Engineer: The target is a TIGR01777 family protein from Thermodesulfobacteriota.

Target sequence: MKKIFVIGGTGFIGSHLISKLLKEDFEIYVLARNKEKAKKIPSPCKVVFGDPTKEGDWQTQLNTADIVINLAGQNIFSRWNENYKKLILESRVKSTENIVSSLKNGAFLINAGAIGYYGDKGETLVTEDSSPGDDFLAKVCIEWEKSALKAKEKRGKVIITRFGIVLGKGGMLSKILPIFKWGLGGTLGKGNQWFSWIHIDDLVSAILFLIKNEKEGIYNFVSPNPVTNKEFTKTLGNILKRPTFFRVPIFVMKLFFGEVANAITSSIKAYPKNLLSAGFNFKFENIKSALENLIKETL

Starting minibinder sequence: GYSDDEDKKNKKEIRKLLKEYMEKANEKVEKHPEDDDNYDILNNIVDLADEANDPKVSLKDVIKKIKEAIKEVKAKL

Folding the sequences together gives this model.
Amino acid sequence: MKKIFVIGGTGFIGSHLISKLLKEDFEIYVLARNKEKAKKIPSPCKVVFGDPTKEGDWQTQLNTADIVINLAGQNIFSRWNENYKKLILESRVKSTENIVSSLKNGAFLINAGAIGYYGDKGETLVTEDSSPGDDFLAKVCIEWEKSALKAKEKRGKVIITRFGIVLGKGGMLSKILPIFKWGLGGTLGKGNQWFSWIHIDDLVSAILFLIKNEKEGIYNFVSPNPVTNKEFTKTLGNILKRPTFFRVPIFVMKLFFGEVANAITSSIKAYPKNLLSAGFNFKFENIKSALENLIKETL
Amino acid sequence: GYSDDEDKKNKKEIRKLLKEYMEKANEKVEKHPEDDDNYDILNNIVDLADEANDPKVSLKDVIKKIKEAIKEVKAKL
């Protein structure tokens, strides 16, 4: 029975991942910052207390793990002042450095990343071979990946998972769905920006697939069928049987949120070249079927 | 029934109030783009819309909350 240590296991992605892992033959440890977060961890899992941005006793337990899954990171959906940008960076880089320093030799590291690595590429299709962007989030992603890749110095396998927009009963969808249900939904600006998404079930299945097949390298975690924001918006409205005529002007978002507005309106048309080449089979390739799955049970 | 008509009336009022709340929030953002509470106002719109979708919640209570939230945003215009 292999031992898995999960950082970020109490969040949206992490809780879904743990539910999937519990159906497999693993001994699961989950890092929790405090007793309140620990309440979210299902009883078969073993709780380890600690702050991954700081050295501590949690690292001794991590050193026993065969597989480490790092999902740690500060939420980016807030106003960015210099202190908050520091938190975004440090929550990812410092956590990853502390994790890597504590890995046993030969450990398998799965480290979260994001398609924000690429920056705004307009209409250009990006694959894992594409060059990074030069904006703040791209720089965070670059440093994050550099930190994780140092695990190779311990003869470990490293997977970088560049997540797209994760669709589930949480995350971004939980923020917009209540507005759409009241017929008050609409595009962000003109809605021409590309929206590279992945269903949460495909995300966690792809992680497990890569572990079981002992893969390594960099993977775009996105559906092979990205859509524009306009197409996403219309599809969601049609499923809910609600109009989507409102349009939030991008300039208002920029004035209000600064760099966050640029990040959330970036156009990234990502393709999952490496997942497809590895033989992963998506359950939800199309946005309509993905949203129907996530929404029909709540109507 | 009488209960069905009251629910339809309350839902129509909620949509109207949520629309007004969104419009007033946009106006505040345009007038005061650097205010730190702008993000909290937008999240509160989402939270109240979500609360109103909960079948266990009194629609009349949500109407009161949205009206108070609109009043608070107007005071900051």

Analyst: Every structure and binding outcome here is a computed prediction, and none is measured.

Engineer: Does Val29Ile, in the binder's first helix, retain, exceed or fall short of the starting design's binding?

Analyst: It is predicted to exceed it, so Ile29 is carried forward. Valine has no consistent contact with the target, while isoleucine just reaches the target's Phe251. The extra carbon may extend the hydrophobic contact surface.

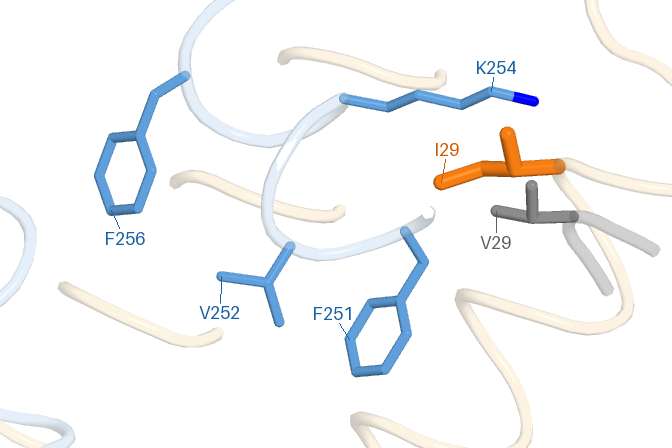
Val29Ile near target Phe251 and Val252, with the old side chain gray, the new one orange and target residues blue. In every panel, a dashed line is a polar contact in that particular model; the text follows the consensus of the predictions, so the two can differ.

Engineer: What is the expected outcome of combining Lys11Val in the first helix, Glu34Phe in the loop and Asn53Gln in the second helix?

Analyst: Probably greatly diminished binding. Binder Lys11 rests against target Trp182, binder Asn53 hydrogen-bonds to that tryptophan and contacts neighbouring Lys181, and binder Glu34 grazes target Arg79. The variant cannot be placed reliably. Disturbing the hold on Trp182 is a plausible cause, but no mutation is isolated.

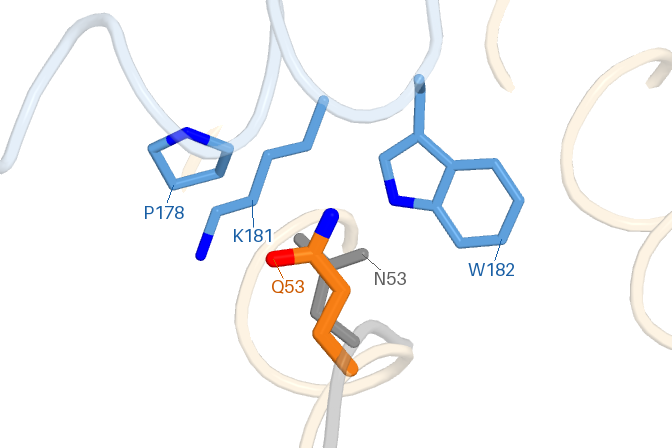
Asn53Gln beside target Pro178, Lys181 and Trp182.

Engineer: Is Ala52Gly, in the second helix, favourable or unfavourable for binding?

Analyst: Favourable in the prediction, so Gly52 joins Ile29. Alanine lies against target Trp182, whereas glycine only brushes it, and binder Tyr39 loses its contact with target Phe77. These contacts do not explain the gain.

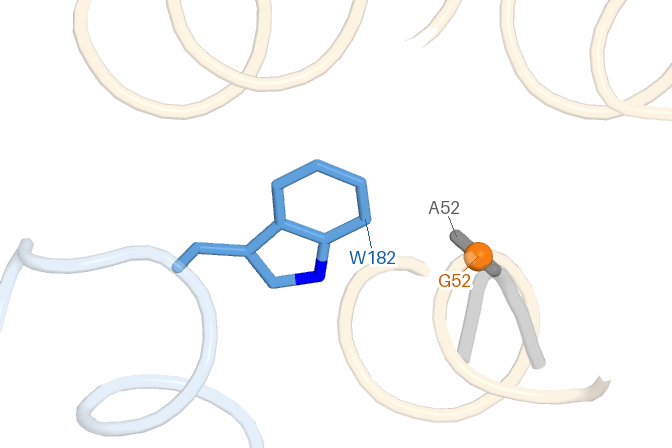
Ala52Gly beside target Trp182.

Engineer: Would Leu18Val and Asn26Asp in the first helix, with Leu42Pro in the second, make the binder better?

Analyst: Probably not; it looks far worse than the best design so far. Binder Leu18 meets target Trp182, binder Asn26 meets target Phe251 and Val252, and binder Leu42 meets target Phe256. No dependable binding arrangement emerges afterwards. A shorter side chain, a charge beside hydrophobic residues and a helix-breaking proline could each contribute.

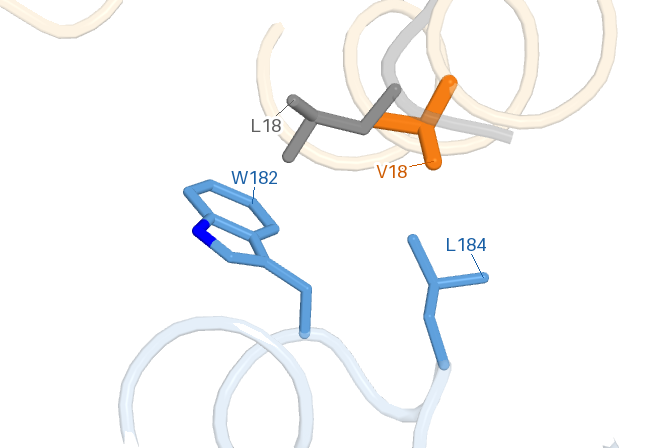
Leu18Val, overlaid on the earlier design's pose, near target Trp182 and Leu184.

Engineer: Is Arg15Met, in the first helix, expected to keep, gain or lose binding?

Analyst: It is likely to lose a great deal. Arginine lies against the target's Trp182 and Leu184 and hydrogen-bonds to its backbone at Trp182 and Gly183. Methionine only skims Trp182 and Leu184, and other contacts rearrange around target Phe251 and Phe256. Its side chain cannot donate those hydrogen bonds, which may account for the loss.

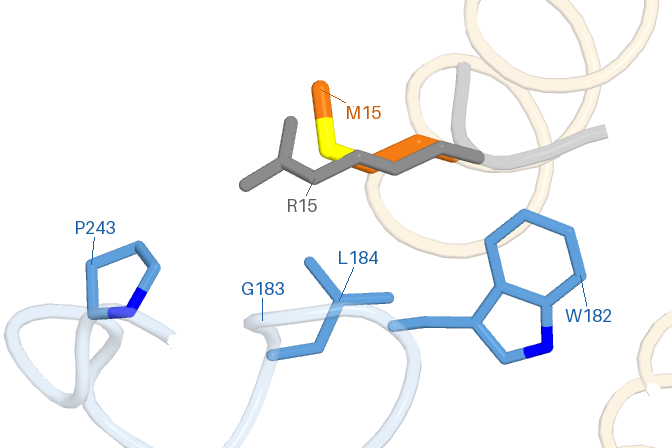
Arg15Met beside target Trp182, Gly183 and Leu184.

Engineer: Does Ile14Pro retain, exceed or fall short of the binding of the best design so far?

Analyst: It is predicted to fall far short. Binder Ile14 presses against target Trp182 from the first helix, and the variant has no trustworthy placement. Proline lacks the backbone amide hydrogen a helix relies on, so it may distort this segment as well as remove packing.

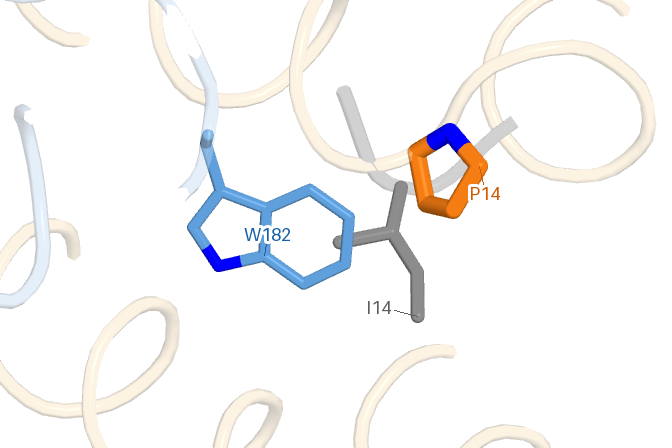
Ile14Pro, overlaid on the earlier design's pose, near target Trp182.

Engineer: What outcome is expected for Ala49Phe, in the second helix?

Analyst: Probably much weaker binding. Alanine sits against target Pro178, with its backbone hydrogen-bonded to target Trp182. Phenylalanine keeps both interactions and adds packing against the target's Ile179, Trp182 and Leu184. However, binder Met22, Tyr39 and Val46 lose contact with target Leu184, Phe256 and Pro178, respectively. The ring may wedge the surfaces apart.

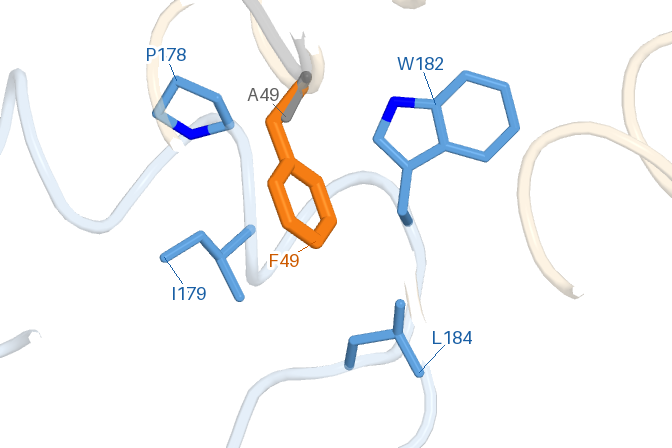
Ala49Phe among target Pro178, Ile179, Trp182 and Leu184.

Engineer: Is Gly52Ile, one turn further along, favourable or unfavourable?

Analyst: Strongly unfavourable, by prediction. Glycine makes only glancing contact with target Trp182, and with isoleucine the binder's position becomes uncertain. Since glycine also outranks alanine, this site seems to have little room for a side chain.

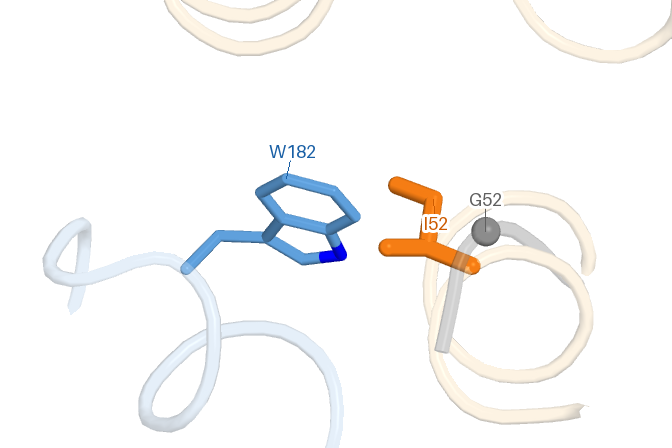
Gly52Ile, overlaid on the earlier design's pose, near target Trp182.

Engineer: Would Ile14His, in the first helix, make the binder better?

Analyst: Probably not; it looks far worse. Isoleucine offers target Trp182 a nonpolar surface, while histidine yields no reliable complex. Histidine is more compatible with a helix than proline, so the two results suggest that isoleucine's shape and hydrophobicity matter too.

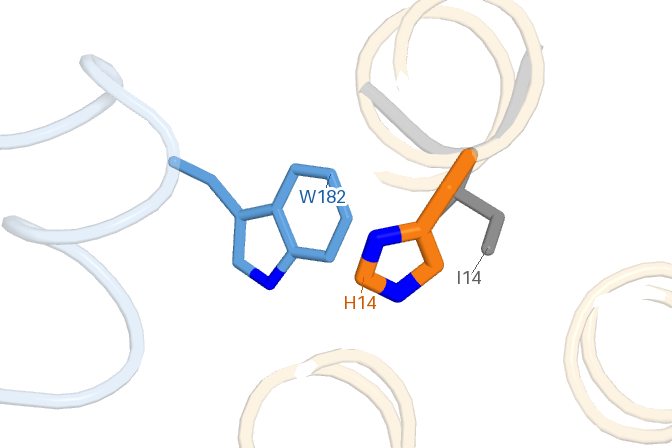
Ile14His, overlaid on the earlier design's pose, near target Trp182.

Engineer: With Lys19Tyr and Met22Gly in the first helix and Val46Arg in the second, should the binder keep, gain or lose binding?

Analyst: It is likely to lose heavily. Tyrosine preserves lysine's contacts with target Leu184 and Phe246, but glycine gives up methionine's contacts with the same pair. Valine lies against target Lys175 and Pro178, whereas arginine meets target Phe256 instead. Binder Asn53 also loses its hydrogen bond to target Trp182. Lost hydrophobic packing is a reasonable explanation, though the mutations' effects cannot be separated.

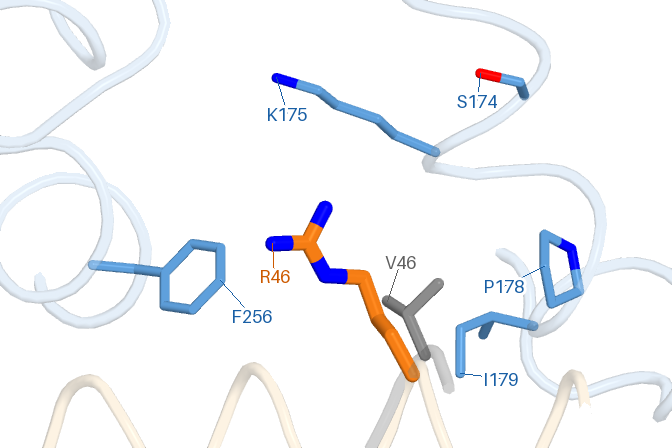
Val46Arg near target Lys175, Pro178 and Phe256.

Engineer: Does Arg15Leu, in the first helix, match, exceed or fall short of the best design so far?

Analyst: Its predicted binding falls far short. Leucine still packs against target Trp182 and Leu184, but arginine's hydrogen bonds to the target backbone disappear, and binder Lys19 loses target Phe246. As with methionine, hydrophobic contact alone appears insufficient here.

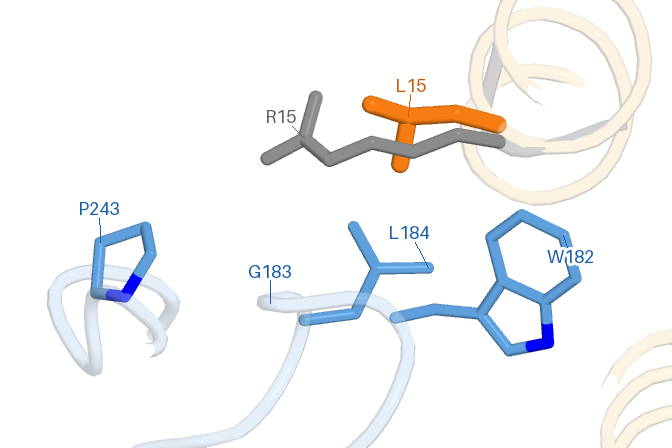
Arg15Leu beside target Trp182, Gly183 and Leu184.

Engineer: What is the expected outcome of Ala49Leu, in the second helix?

Analyst: Probably sharply diminished binding. Alanine's fit against target Pro178 and its backbone hydrogen bond to target Trp182 give way to a complex too uncertain to interpret. Both leucine and phenylalanine fare badly, suggesting that this close approach needs a small residue.

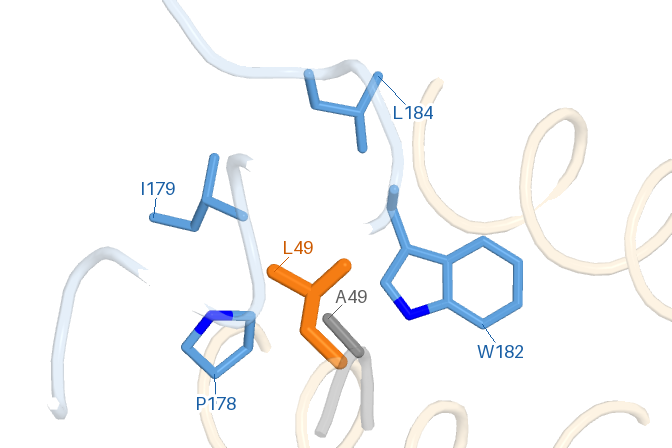
Ala49Leu among target Pro178, Ile179, Trp182 and Leu184.

Engineer: Is Met22Val, in the first helix, favourable or unfavourable?

Analyst: It is predicted to be very unfavourable. Methionine spans target Leu184 and Phe246, while valine reaches only Phe246. A long, flexible side chain probably fills this hydrophobic space better than a short, branched one, which is also less suited to a helix.

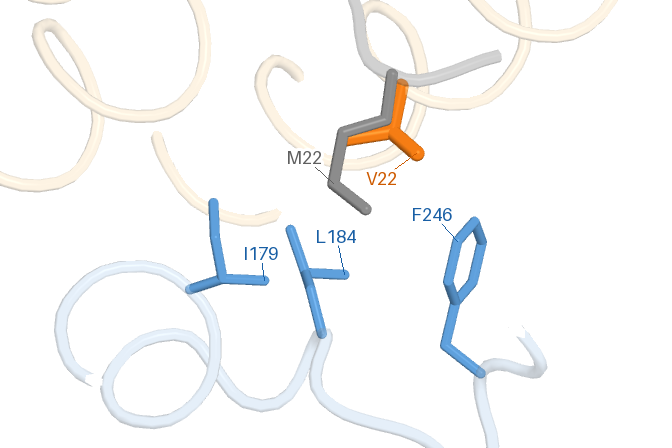
Met22Val near target Ile179, Leu184 and Phe246.

Engineer: Would Tyr39Glu, Leu42Phe and Asn44Lys, all in the second helix, improve the binder?

Analyst: Probably not; it looks much worse. Glutamate trades tyrosine's packing against target Phe256 for faint contacts with target Phe77, Ser78, Arg79 and Leu255. Phenylalanine keeps leucine's contact with Phe256 and adds target Val252 and Leu255, while binder position 44 has no stable contact either way. Elsewhere, contacts shift around target Phe251, and binder Val46 loses target Pro178. Charge or bulk may unsettle this hydrophobic patch, but the trial singles out neither.

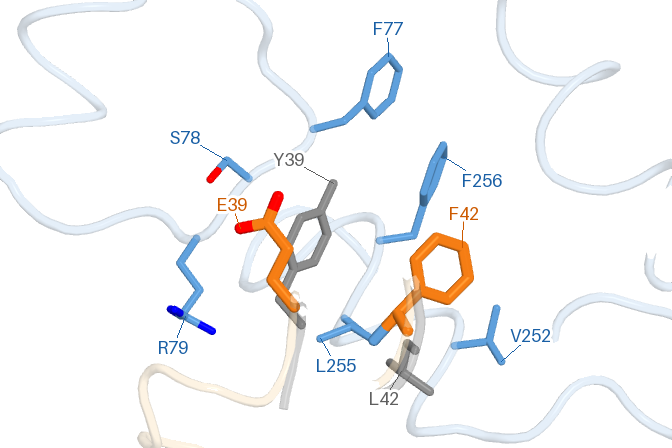
Tyr39Glu and Leu42Phe near target Phe77, Arg79, Val252, Leu255 and Phe256.

Engineer: Is Tyr39Trp alone expected to keep, gain or lose binding?

Analyst: It is likely to lose binding. Tryptophan keeps tyrosine's contact with target Phe256 and adds target Phe77, Ser78 and Phe257, while binder Glu30 loses target Phe251. The larger ring may shift the binder, though the contacts give no clear explanation.

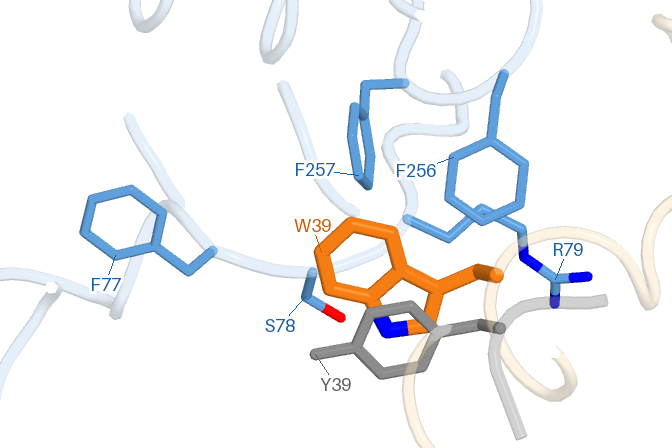
Tyr39Trp near target Phe77, Ser78, Phe256 and Phe257.

Engineer: Do Arg15His and Asn26Tyr in the first helix, with Tyr39Lys in the second, retain, exceed or fall short of the binding of the best design so far?

Analyst: They are predicted to exceed it, and all three are carried forward. Histidine keeps arginine's packing against target Trp182 and Leu184 and its hydrogen bond to the Trp182 backbone, though not to Gly183. That retained bond may be why it is tolerated where methionine and leucine are not.

Binder Tyr26 meets target Pro249 and Val252, where asparagine meets Phe251 and Val252, and its ring plausibly suits that nonpolar surface. Binder position 39 moves from target Phe256 to Leu255, and binder Met22 loses target Phe246. The gain can be credited only to the combination.

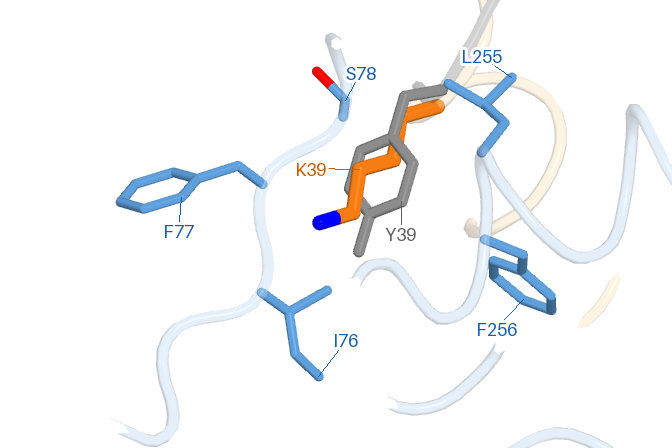
Tyr39Lys near target Phe77, Leu255 and Phe256.

Engineer: Which design is best overall?

Analyst: The one carrying Arg15His, Asn26Tyr, Val29Ile, Tyr39Lys and Ala52Gly. Its predicted binding is far better than the starting design's, and its interface is modelled with confidence.

Final sequence: GYSDDEDKKNKKEIHKLLKEYMEKAYEKIEKHPEDDDNKDILNNIVDLADEGNDPKVSLKDVIKKIKEAIKEVKAKL

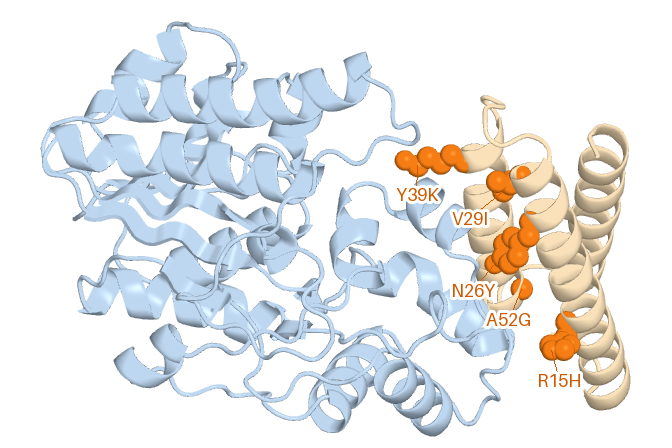
The whole final complex, with the target pale blue, the binder pale orange and side chains that differ from the start as orange spheres.

Engineer: What does this target want from a binder?

Analyst: The predictions favour a close enclosure of target Trp182. Binder Lys11, Ile14 and Leu18 supply packing, while Asn53 and the Ala49 backbone supply hydrogen bonds. Binder position 15 appears to need a side chain that both packs and donates a hydrogen bond to the target backbone, as arginine and histidine do. Small residues do best nearby, alanine at 49 and glycine at 52, along with a long hydrophobic residue at 22 to reach target Leu184.

They also favour covering the target's hydrophobic patch from Pro249 to Phe256, using binder Tyr26, Ile29, Leu42 and Val46, although only Ile29's benefit is isolated. Polar contacts complete the modelled interface, with binder Asp36 forming a salt bridge to target Arg79 and binder Asn43 hydrogen-bonding to target Lys175, but no trial tests either.

On the binder, the predictions argue against proline or histidine at 14, purely hydrophobic residues at 15, shortening at 22, tryptophan at 39 and bulk at 49 or 52. A larger side chain that touches more of the target can still cost contacts elsewhere and give a poorer design.